Q: The target is a DoxX family protein from Corynebacterium: MSSDKARWGLTTLYTVAGFGHFVTPKPFEEIVPTYAPGTARFWNYLSGAGELGTAALLAAPNNKANKYGGLISAALLLAVWPGNFESVRQRLDRPWTEQIGWIARLPLQLPMIHASWKIWKGTTD

The starting nanobody, numbered sequentially along its chain, is: DVQLVESGGGLVQPGGSLRLSCAASESYPSGYARAWYRQGPGEQRELVAVIYSDGYTHYADSVKGRFTISRDNAKNMVYLLMSNLRPEDTAVYYCNRHRGEPWGQGTQVTVSS

Computed backbone of the complex, before any changes:
Amino acid sequence: MSSDKARWGLTTLYTVAGFGHFVTPKPFEEIVPTYAPGTARFWNYLSGAGELGTAALLAAPNNKANKYGGLISAALLLAVWPGNFESVRQRLDRPWTEQIGWIARLPLQLPMIHASWKIWKGTTD
Amino acid sequence: DVQLVESGGGLVQPGGSLRLSCAASESYPSGYARAWYRQGPGEQRELVAVIYSDGYTHYADSVKGRFTISRDNAKNMVYLLMSNLRPEDTAVYYCNRHRGEPWGQGTQVTVSS
């Protein structure tokens, strides 16, 4: 798969998810750990801004911006993975059809991390 | 710095009703799923009911049809309406974030003739 397809795929993902943090904040606030300092709203908005910023780097007509966008994307995906496990834990009492979707998201981060790393290294495989 | 306060417990006769209230401070995240738990004498704490921010509810089998959980997001309140109470419902009832810790003091509900 070309790096351009991966880059635009990630850009689209971060744009949609990033705006989602501001448009529908409650689902994102639900997963903020209780031990995090500050408010769940603060962490939600910070995460959304980070995702939109990553989208901007990946979308920019600048190879350096794209390269660092890949690095930041990989770091973000690794940093939020524990939060995705918390999301599953919180929703164990919901219908099984919802649980399958939440659980399936956990392994899907691996291809996204891989694609982000390929963009960082500048590989055009 | 108390973020959740349970209230409404008391002594009732079998078949009676009580409404428990869970008041949250303004800083308590309204997006958290909220739940009622209970712990009877010598028993482990168990989930009674949960209400998610989107309004979805789930009840323990032992209380289905008798208990109703609800929330008022404007007041940041969660309620548990307990109807047709039985002696086995006697417990300390706790309100918390669903699957959260730590636990408060709770409110005692005693069902006895």
């Amino acid at each position: 798969m070309s790096s351009d397809k991966a880059r635009w795929g990630l850009t689209t993902l971060y744009t949609v998810a990033g705006f989602g943090h501001f448009v529908t904040p409650k689902p994102f606030e639900e997963i903020v750990p209780t031990y995090a300092p500050g408010t769940a709203r603060f962490w939600n908005y910070l995460s959304g801004a980070g995702e939109l910023g990553t989208a901007a780097l990946l979308a920019a007509p600048n190879n350096k911006a794209n390269k660092y966008g890949g690095l930041i994307s990989a770091a973000l995906l690794l940093a939020v993975w524990p939060g995705n496990f918390e999301s599953v834990r919180q929703r164990l009492d919901r219908p099984w059809t919802e649980q399958i979707g939440w659980i399936a998201r956990l392994p899907l981060q691996l291809p996204m991390i891989h694609a982000s790393w390929k963009i960082w290294k500048g590989t055009t495989d | 710095d108390v973020q959740l306060v349970e209230s409404g417990g008391g002594l009732v006769q079998p078949g009676g009703s009580l409404r428990l209230s869970c008041a949250a401070s303004e800083s308590y995240p309204s997006g958290y799923a909220r739940a009622w738990y209970r712990q009877g004498p010598g028993e482990q704490r168990e989930l009674v009911a949960v209400i998610y921010s989107d309004g979805y509810t789930h009840y323990a089998d032992s209380v289905k049809g008798r208990f109703t959980i609800s929330r008022d997001n404007a007041k940041n309140m969660v309620y548990l309406l307990m109807s047709n109470l039985r002696p086995e419902d006697t417990a300390v009832y706790y309100c918390n974030r669903h699957r959260g810790e730590p636990w408060g003091q709770g409110t005692q509900v005693t069902v006895s003739s």

A: Every structure and outcome here comes from computer prediction, with nothing measured in an assay.

Q: In the starting template, Y56 in CDR2 rests against target R94 and P95, while E101 in CDR3 grazes target T34. Would Y56->H with E101->Y make the binder better?

A: Probably not; it looks worse. The mutant has no reliable placement on the target. Histidine may cover R94 and P95 less well than tyrosine, but either mutation could be responsible.

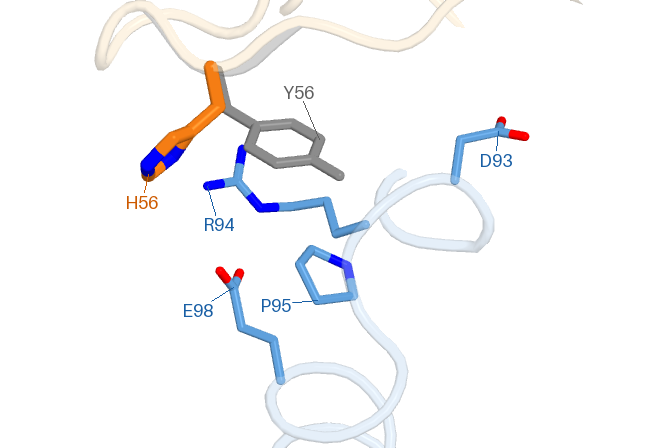
Y56->H laid onto the template's pose near target R94 and P95, with the old side chain gray, the new one orange and target residues blue. Here and below, any dashes link polar atoms that lie close in one sampled model; the text follows the consensus of the predictions, so the two can differ.

Q: In CDR1, Y32 lies against target E30 and A33 brushes it. R99 in CDR3 hydrogen-bonds with target R89, touches L92 and forms a salt bridge with D93. Is the Y32->A, A33->P, R99->Y mutant expected to keep, gain or lose binding?

A: It is likely to lose binding, and its position is uncertain. It gives up a ring and a charge pair while proline constrains CDR1, so the causes cannot be separated.

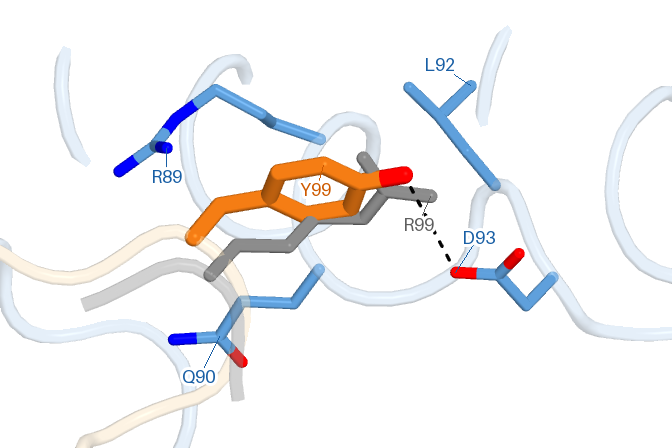
R99->Y beside target R89, Q90, L92 and D93.

Q: Assume Y32->F and D54->T are introduced, changing the ring against target E30 and the CDR2 aspartate paired with target R94. Is binding predicted to drop?

A: Yes, it is predicted to drop, with no dependable pose. Phenylalanine keeps the ring without its hydroxyl, and neutral threonine cannot form a salt bridge. Either loss might matter.

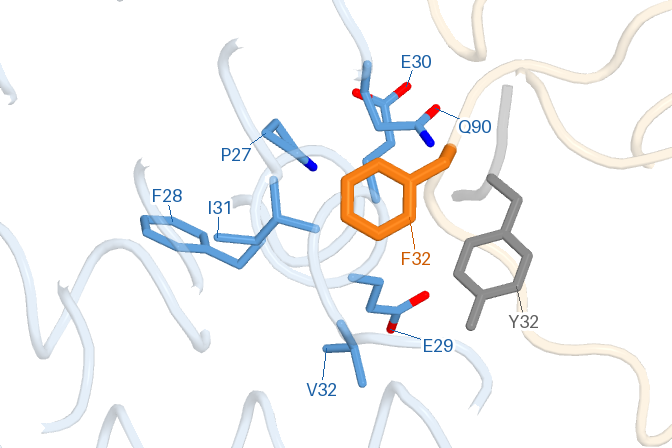
Y32->F laid onto the template's pose near target E29, E30 and I31.

Q: R97 in CDR3 hydrogen-bonds to the backbone of target E30 and V32, touches T34 and pairs with E86. Would R97->K help, together with Y56->W at the contact with target R94 and P95?

A: Probably not; the prediction is worse and leaves the binding geometry unresolved. Lysine keeps the charge but may not bridge as many partners as arginine's forked tip. The bulkier tryptophan could also contribute.

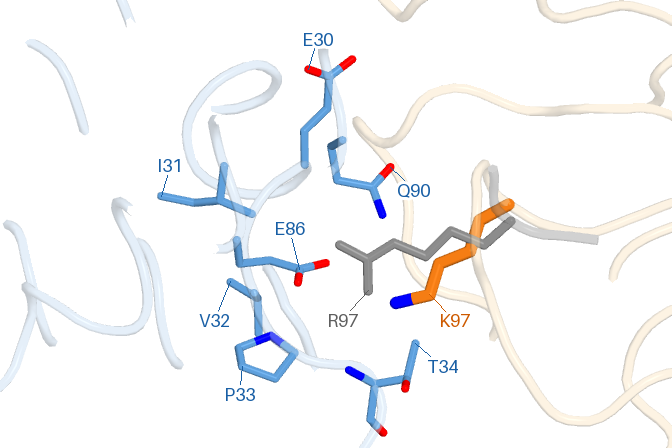
R97->K laid onto the template's pose near target E30, V32, T34 and E86.

Q: Y52 in CDR2 hydrogen-bonds to the backbone of target Q90 and leans on R94, the salt-bridge partner of binder D54. What is expected of Y52->S with D54->L?

A: Binding is likely to weaken, and no clear arrangement emerges. Serine is much shorter and leucine is uncharged, so the pair plausibly loosens the hold on R94 in two ways.

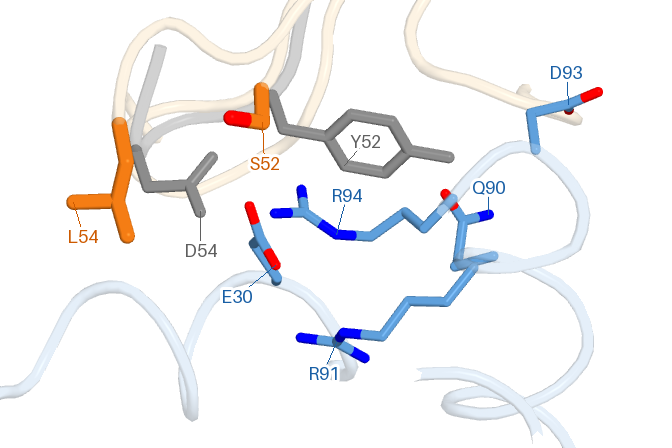
Y52->S and D54->L laid onto the template's pose near target Q90 and R94.

Q: Suppose the only mutation is A33->S, where alanine just brushes target E30. Is binding predicted to drop?

A: Yes, a drop is predicted, and the placement becomes unreliable. The contacts do not explain why one added hydroxyl costs anything in this template.

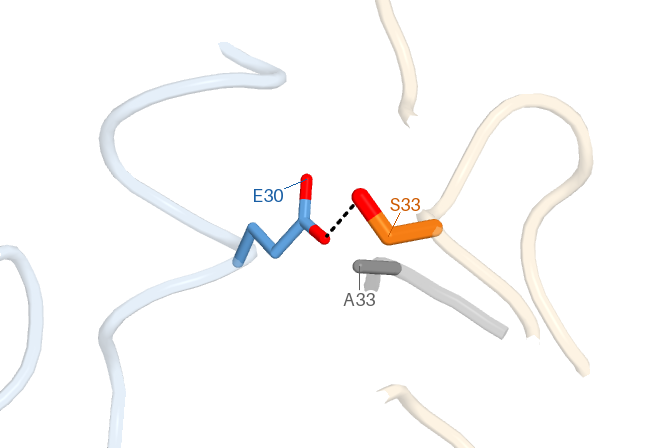
A33->S beside target E30.

Q: H98 in CDR3 hydrogen-bonds to target D93 and, through its backbone, to Q90. Would H98->Y improve things alongside Y32->R and Y56->H, which replace the rings against target E30 and R94?

A: Probably not; it looks worse, with no trustworthy pose. Arginine might seem suited to E30, but any benefit is hidden among changes to three existing contacts.

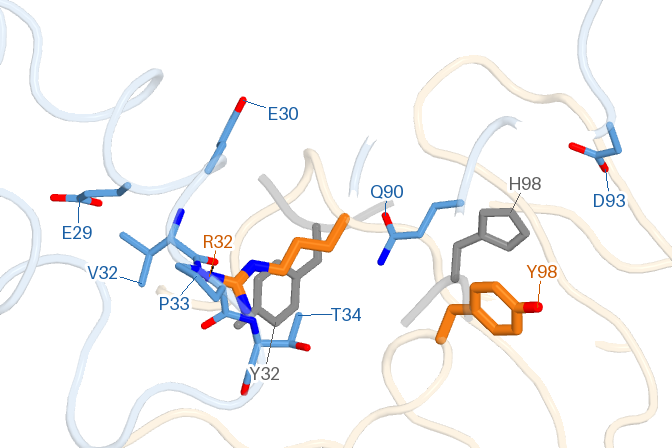
Y32->R and H98->Y with target E30, Q90 and D93.

Q: G31 in CDR1 lightly touches target K26 and E30. Binder Y52 bonds to target Q90, and both Y52 and Y56 contact R94. Is G31->D with Y52->V and Y56->F expected to keep, gain or lose binding?

A: It is likely to lose binding, and its docking is uncertain. Valine cannot make tyrosine's hydrogen bond, and aspartate brings negative charge near E30. Neither explanation is isolated, nor is phenylalanine's effect.

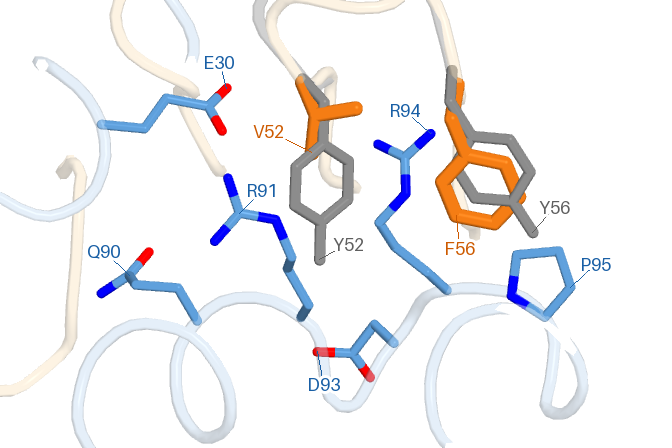
Y56->F and Y52->V laid onto the template's pose near target Q90, R94 and P95.

Q: G100 in CDR3 has no persistent contact with the target. Given G100->R alone, is binding predicted to fall?

A: Yes, it is predicted to fall, without a well-defined complex. No steady contact is being replaced, so the cause is unclear. Perhaps this pose accommodates the long side chain poorly.

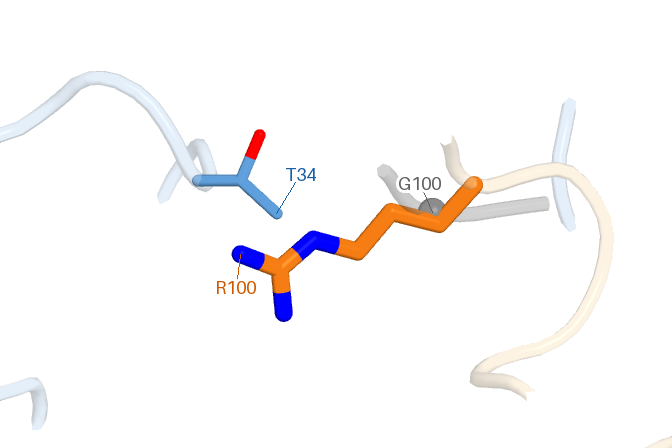
G100->R with target T34.

Q: Would Y32->G, Y56->P and R97->D make a better binder? The old residues touch target E30, the R94 and P95 pair, and a patch including E86, respectively.

A: Probably not; it looks worse, and the prediction cannot place it securely. Two rings disappear, and aspartate would be expected to repel E86, though their shares of the loss are unknown.

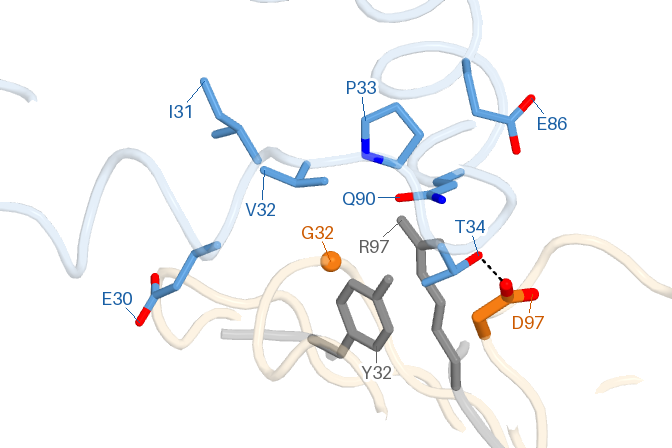
R97->D and Y32->G near target E30, V32 and E86.

Q: S30 in CDR1 grazes target K26, while binder Y52 contacts target Q90 and R94. What is the forecast for S30->R with Y52->M?

A: Binding is likely to be lost, with the orientation left in doubt. Like serine and valine, methionine lacks Y52's hydroxyl-bearing ring. Arginine near the positive K26 is another possible cost.

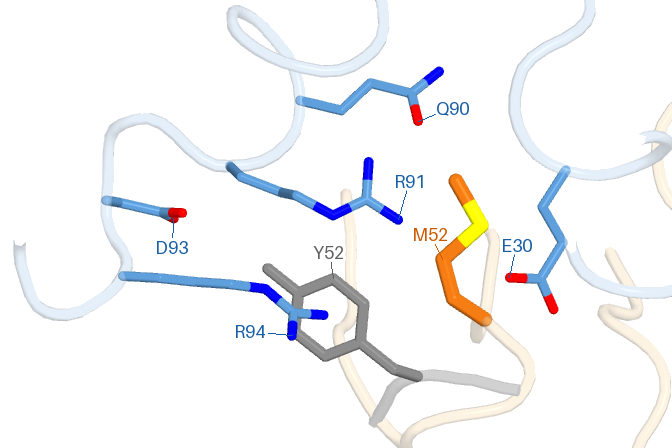
Y52->M near target Q90, R91 and R94.

Q: Assume Y32->D alone replaces the ring against target E30. Is binding predicted to drop?

A: Yes, it is predicted to drop, and no firm pose results. Losing the ring's broad surface is a plausible cause, perhaps compounded by placing an acid beside E30.

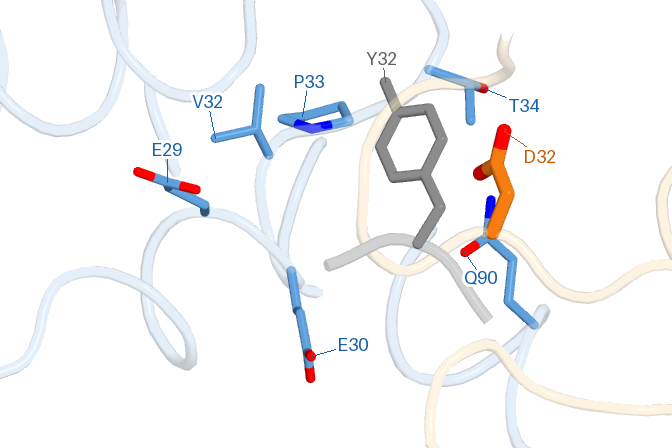
Y32->D near target E29 and E30.

Q: H98 bonds to target Q90 and D93, R99 engages target R89, L92 and D93, and G100 has no steady partner. Would H98->N, R99->Y and G100->R help?

A: Probably not; it looks worse, and its contacts cannot be trusted. Both side chains bonding to D93 are replaced, but G100->R is already unfavorable alone in this template, so the blame is uncertain.

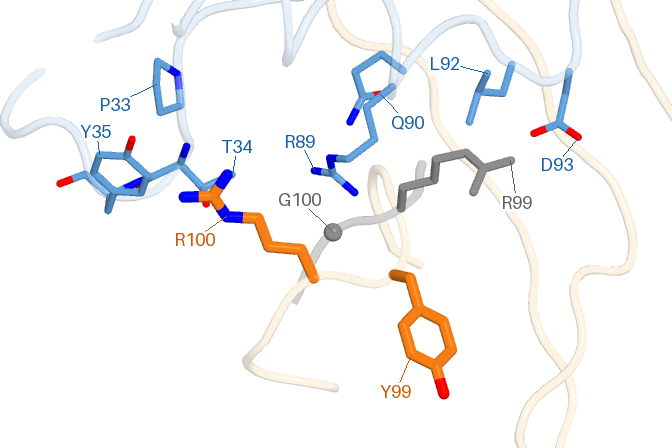
G100->R and R99->Y laid onto the template's pose near target T34, R89 and D93.

Q: Is Y32->T, again at the contact with target E30, expected to keep, gain or lose binding?

A: It is likely to lose binding, again without a settled position. Since neutral threonine fares poorly too, lost surface explains the two single mutants more simply than charge repulsion does.

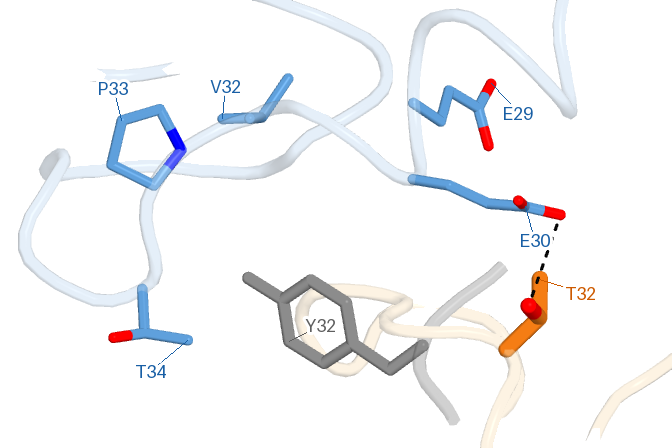
Y32->T near target E29, E30 and V32.

Q: Binder Y32 lies against target E30, which A33 and CDR2's S53 only skim. With Y32->W, A33->S and S53->W, is binding predicted to drop?

A: No, it is predicted to rise by a large margin, and this mutant becomes the template. W32 spreads across target K26, E29, E30 and A40 and hydrogen-bonds to E29. S33 bonds to E30 through both backbone and side chain, while W53 lies against target K26, P27, E30 and R91.

The pose shifts. Binder R97 releases target T34 and the backbone of E30 and V32, and bonds to the Q90 backbone instead. Binder H98 gains a hydrogen bond to target R89, and R99 gains one to the E30 backbone.

The broad indole rings probably suit the carbon-rich stems of these charged helical residues. No single mutation can take the credit, and A33->S, unfavorable alone, may depend on its new neighbors.

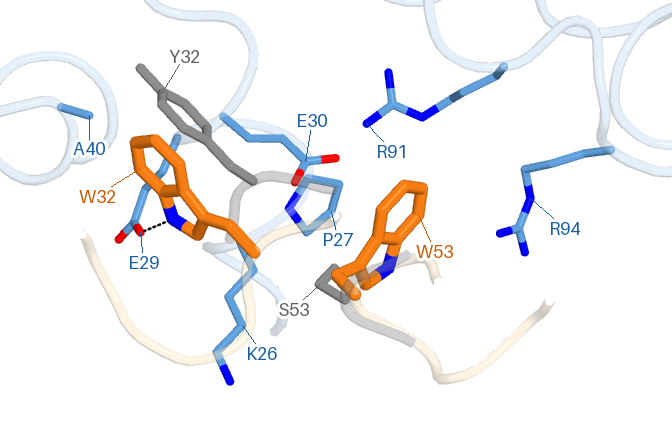
Y32->W and S53->W with target K26, P27, E29, E30, A40 and R91.

Q: In this template's CDR2, V50 has no lasting target contact and H58 rests against target D93. Would V50->R with H58->Y make the binder better?

A: Probably, yes, and both are carried forward. R50 forms a salt bridge with D93, while Y58 keeps the contact with it. Binder R97 trades its bond to the target Q90 backbone for the E30 backbone and also presses against E30. Binder H98 gains a bond to E30 as R99 lets go of it. The added charge pair is a plausible reason, although the two mutations are not tested separately.

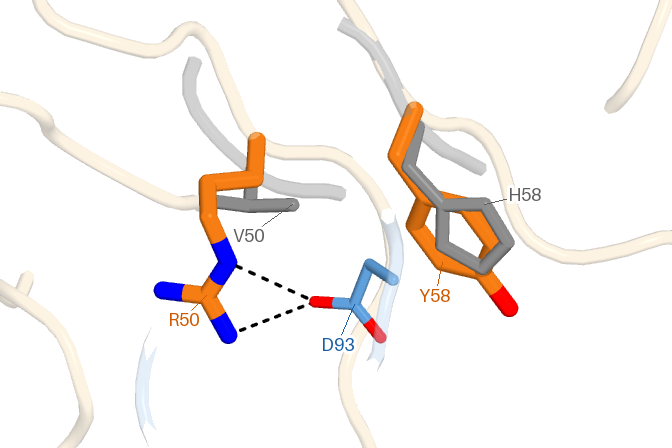
H58->Y and V50->R beside target D93.

Q: Binder G100 now grazes target T34. Is G100->R in this template expected to keep, gain or lose binding?

A: It is likely to gain binding, and the mutation is kept. R100 hydrogen-bonds to the backbone of target I31, lies along E86 and forms a salt bridge with it. These gains apparently outweigh the nearby positive charge of target R89 and the loss of binder R97's packing against E30. The same mutation is unfavorable in the starting design, which suggests that the shifted pose brings these partners within reach.

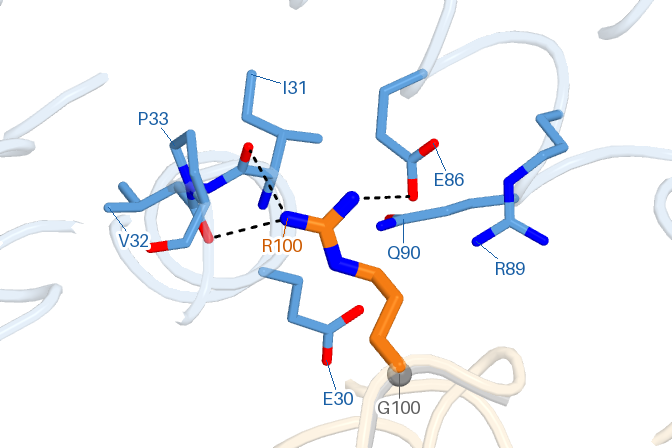
G100->R with target I31, E86 and R89.

Q: Which design is best overall?

A: The one combining Y32->W, A33->S, V50->R, S53->W, H58->Y and G100->R. Its predicted binding is far better than the start's, and its interface is modelled with confidence.

Its sequence is: DVQLVESGGGLVQPGGSLRLSCAASESYPSGWSRAWYRQGPGEQRELVARIYWDGYTYYADSVKGRFTISRDNAKNMVYLLMSNLRPEDTAVYYCNRHRREPWGQGTQVTVSS

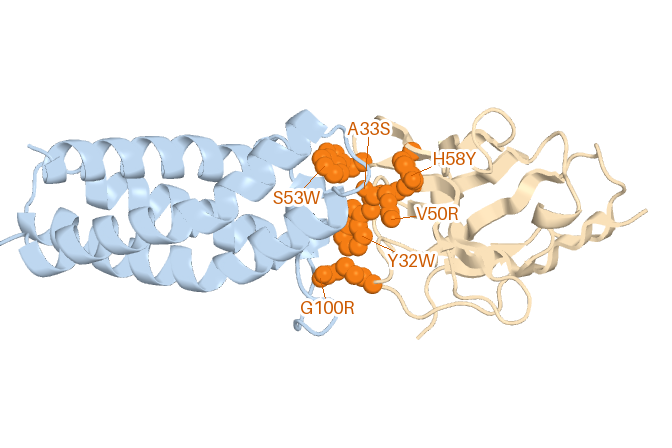
The final complex, with the target pale blue, the binder pale orange and the side chains that differ from the start as orange spheres.

Q: What does this target want from a binder?

A: The predictions favor large aromatics at binder positions 32 and 53, covering the target helix from K26 to E30, with serine at 33 bonding to E30 in that setting. They also favor arginines that reach the target's acids, with R50 meeting D93 and, in the shifted pose, R100 meeting E86.

Around the target's D93 to P95 loop, the favored design has tyrosines at 52, 56 and 58, with D54 pairing with target R94. Binder R97 and H98 supply hydrogen bonds to target E30, and H98 also contacts R89 and Q90.

The predictions discourage small or acidic residues at 32. Every mutant replacing binder Y52, D54, Y56, R97, H98 or R99 also looks worse, though always with other mutations present and only in the starting template. That context matters, since a side chain disfavored in one pose can be favored in another.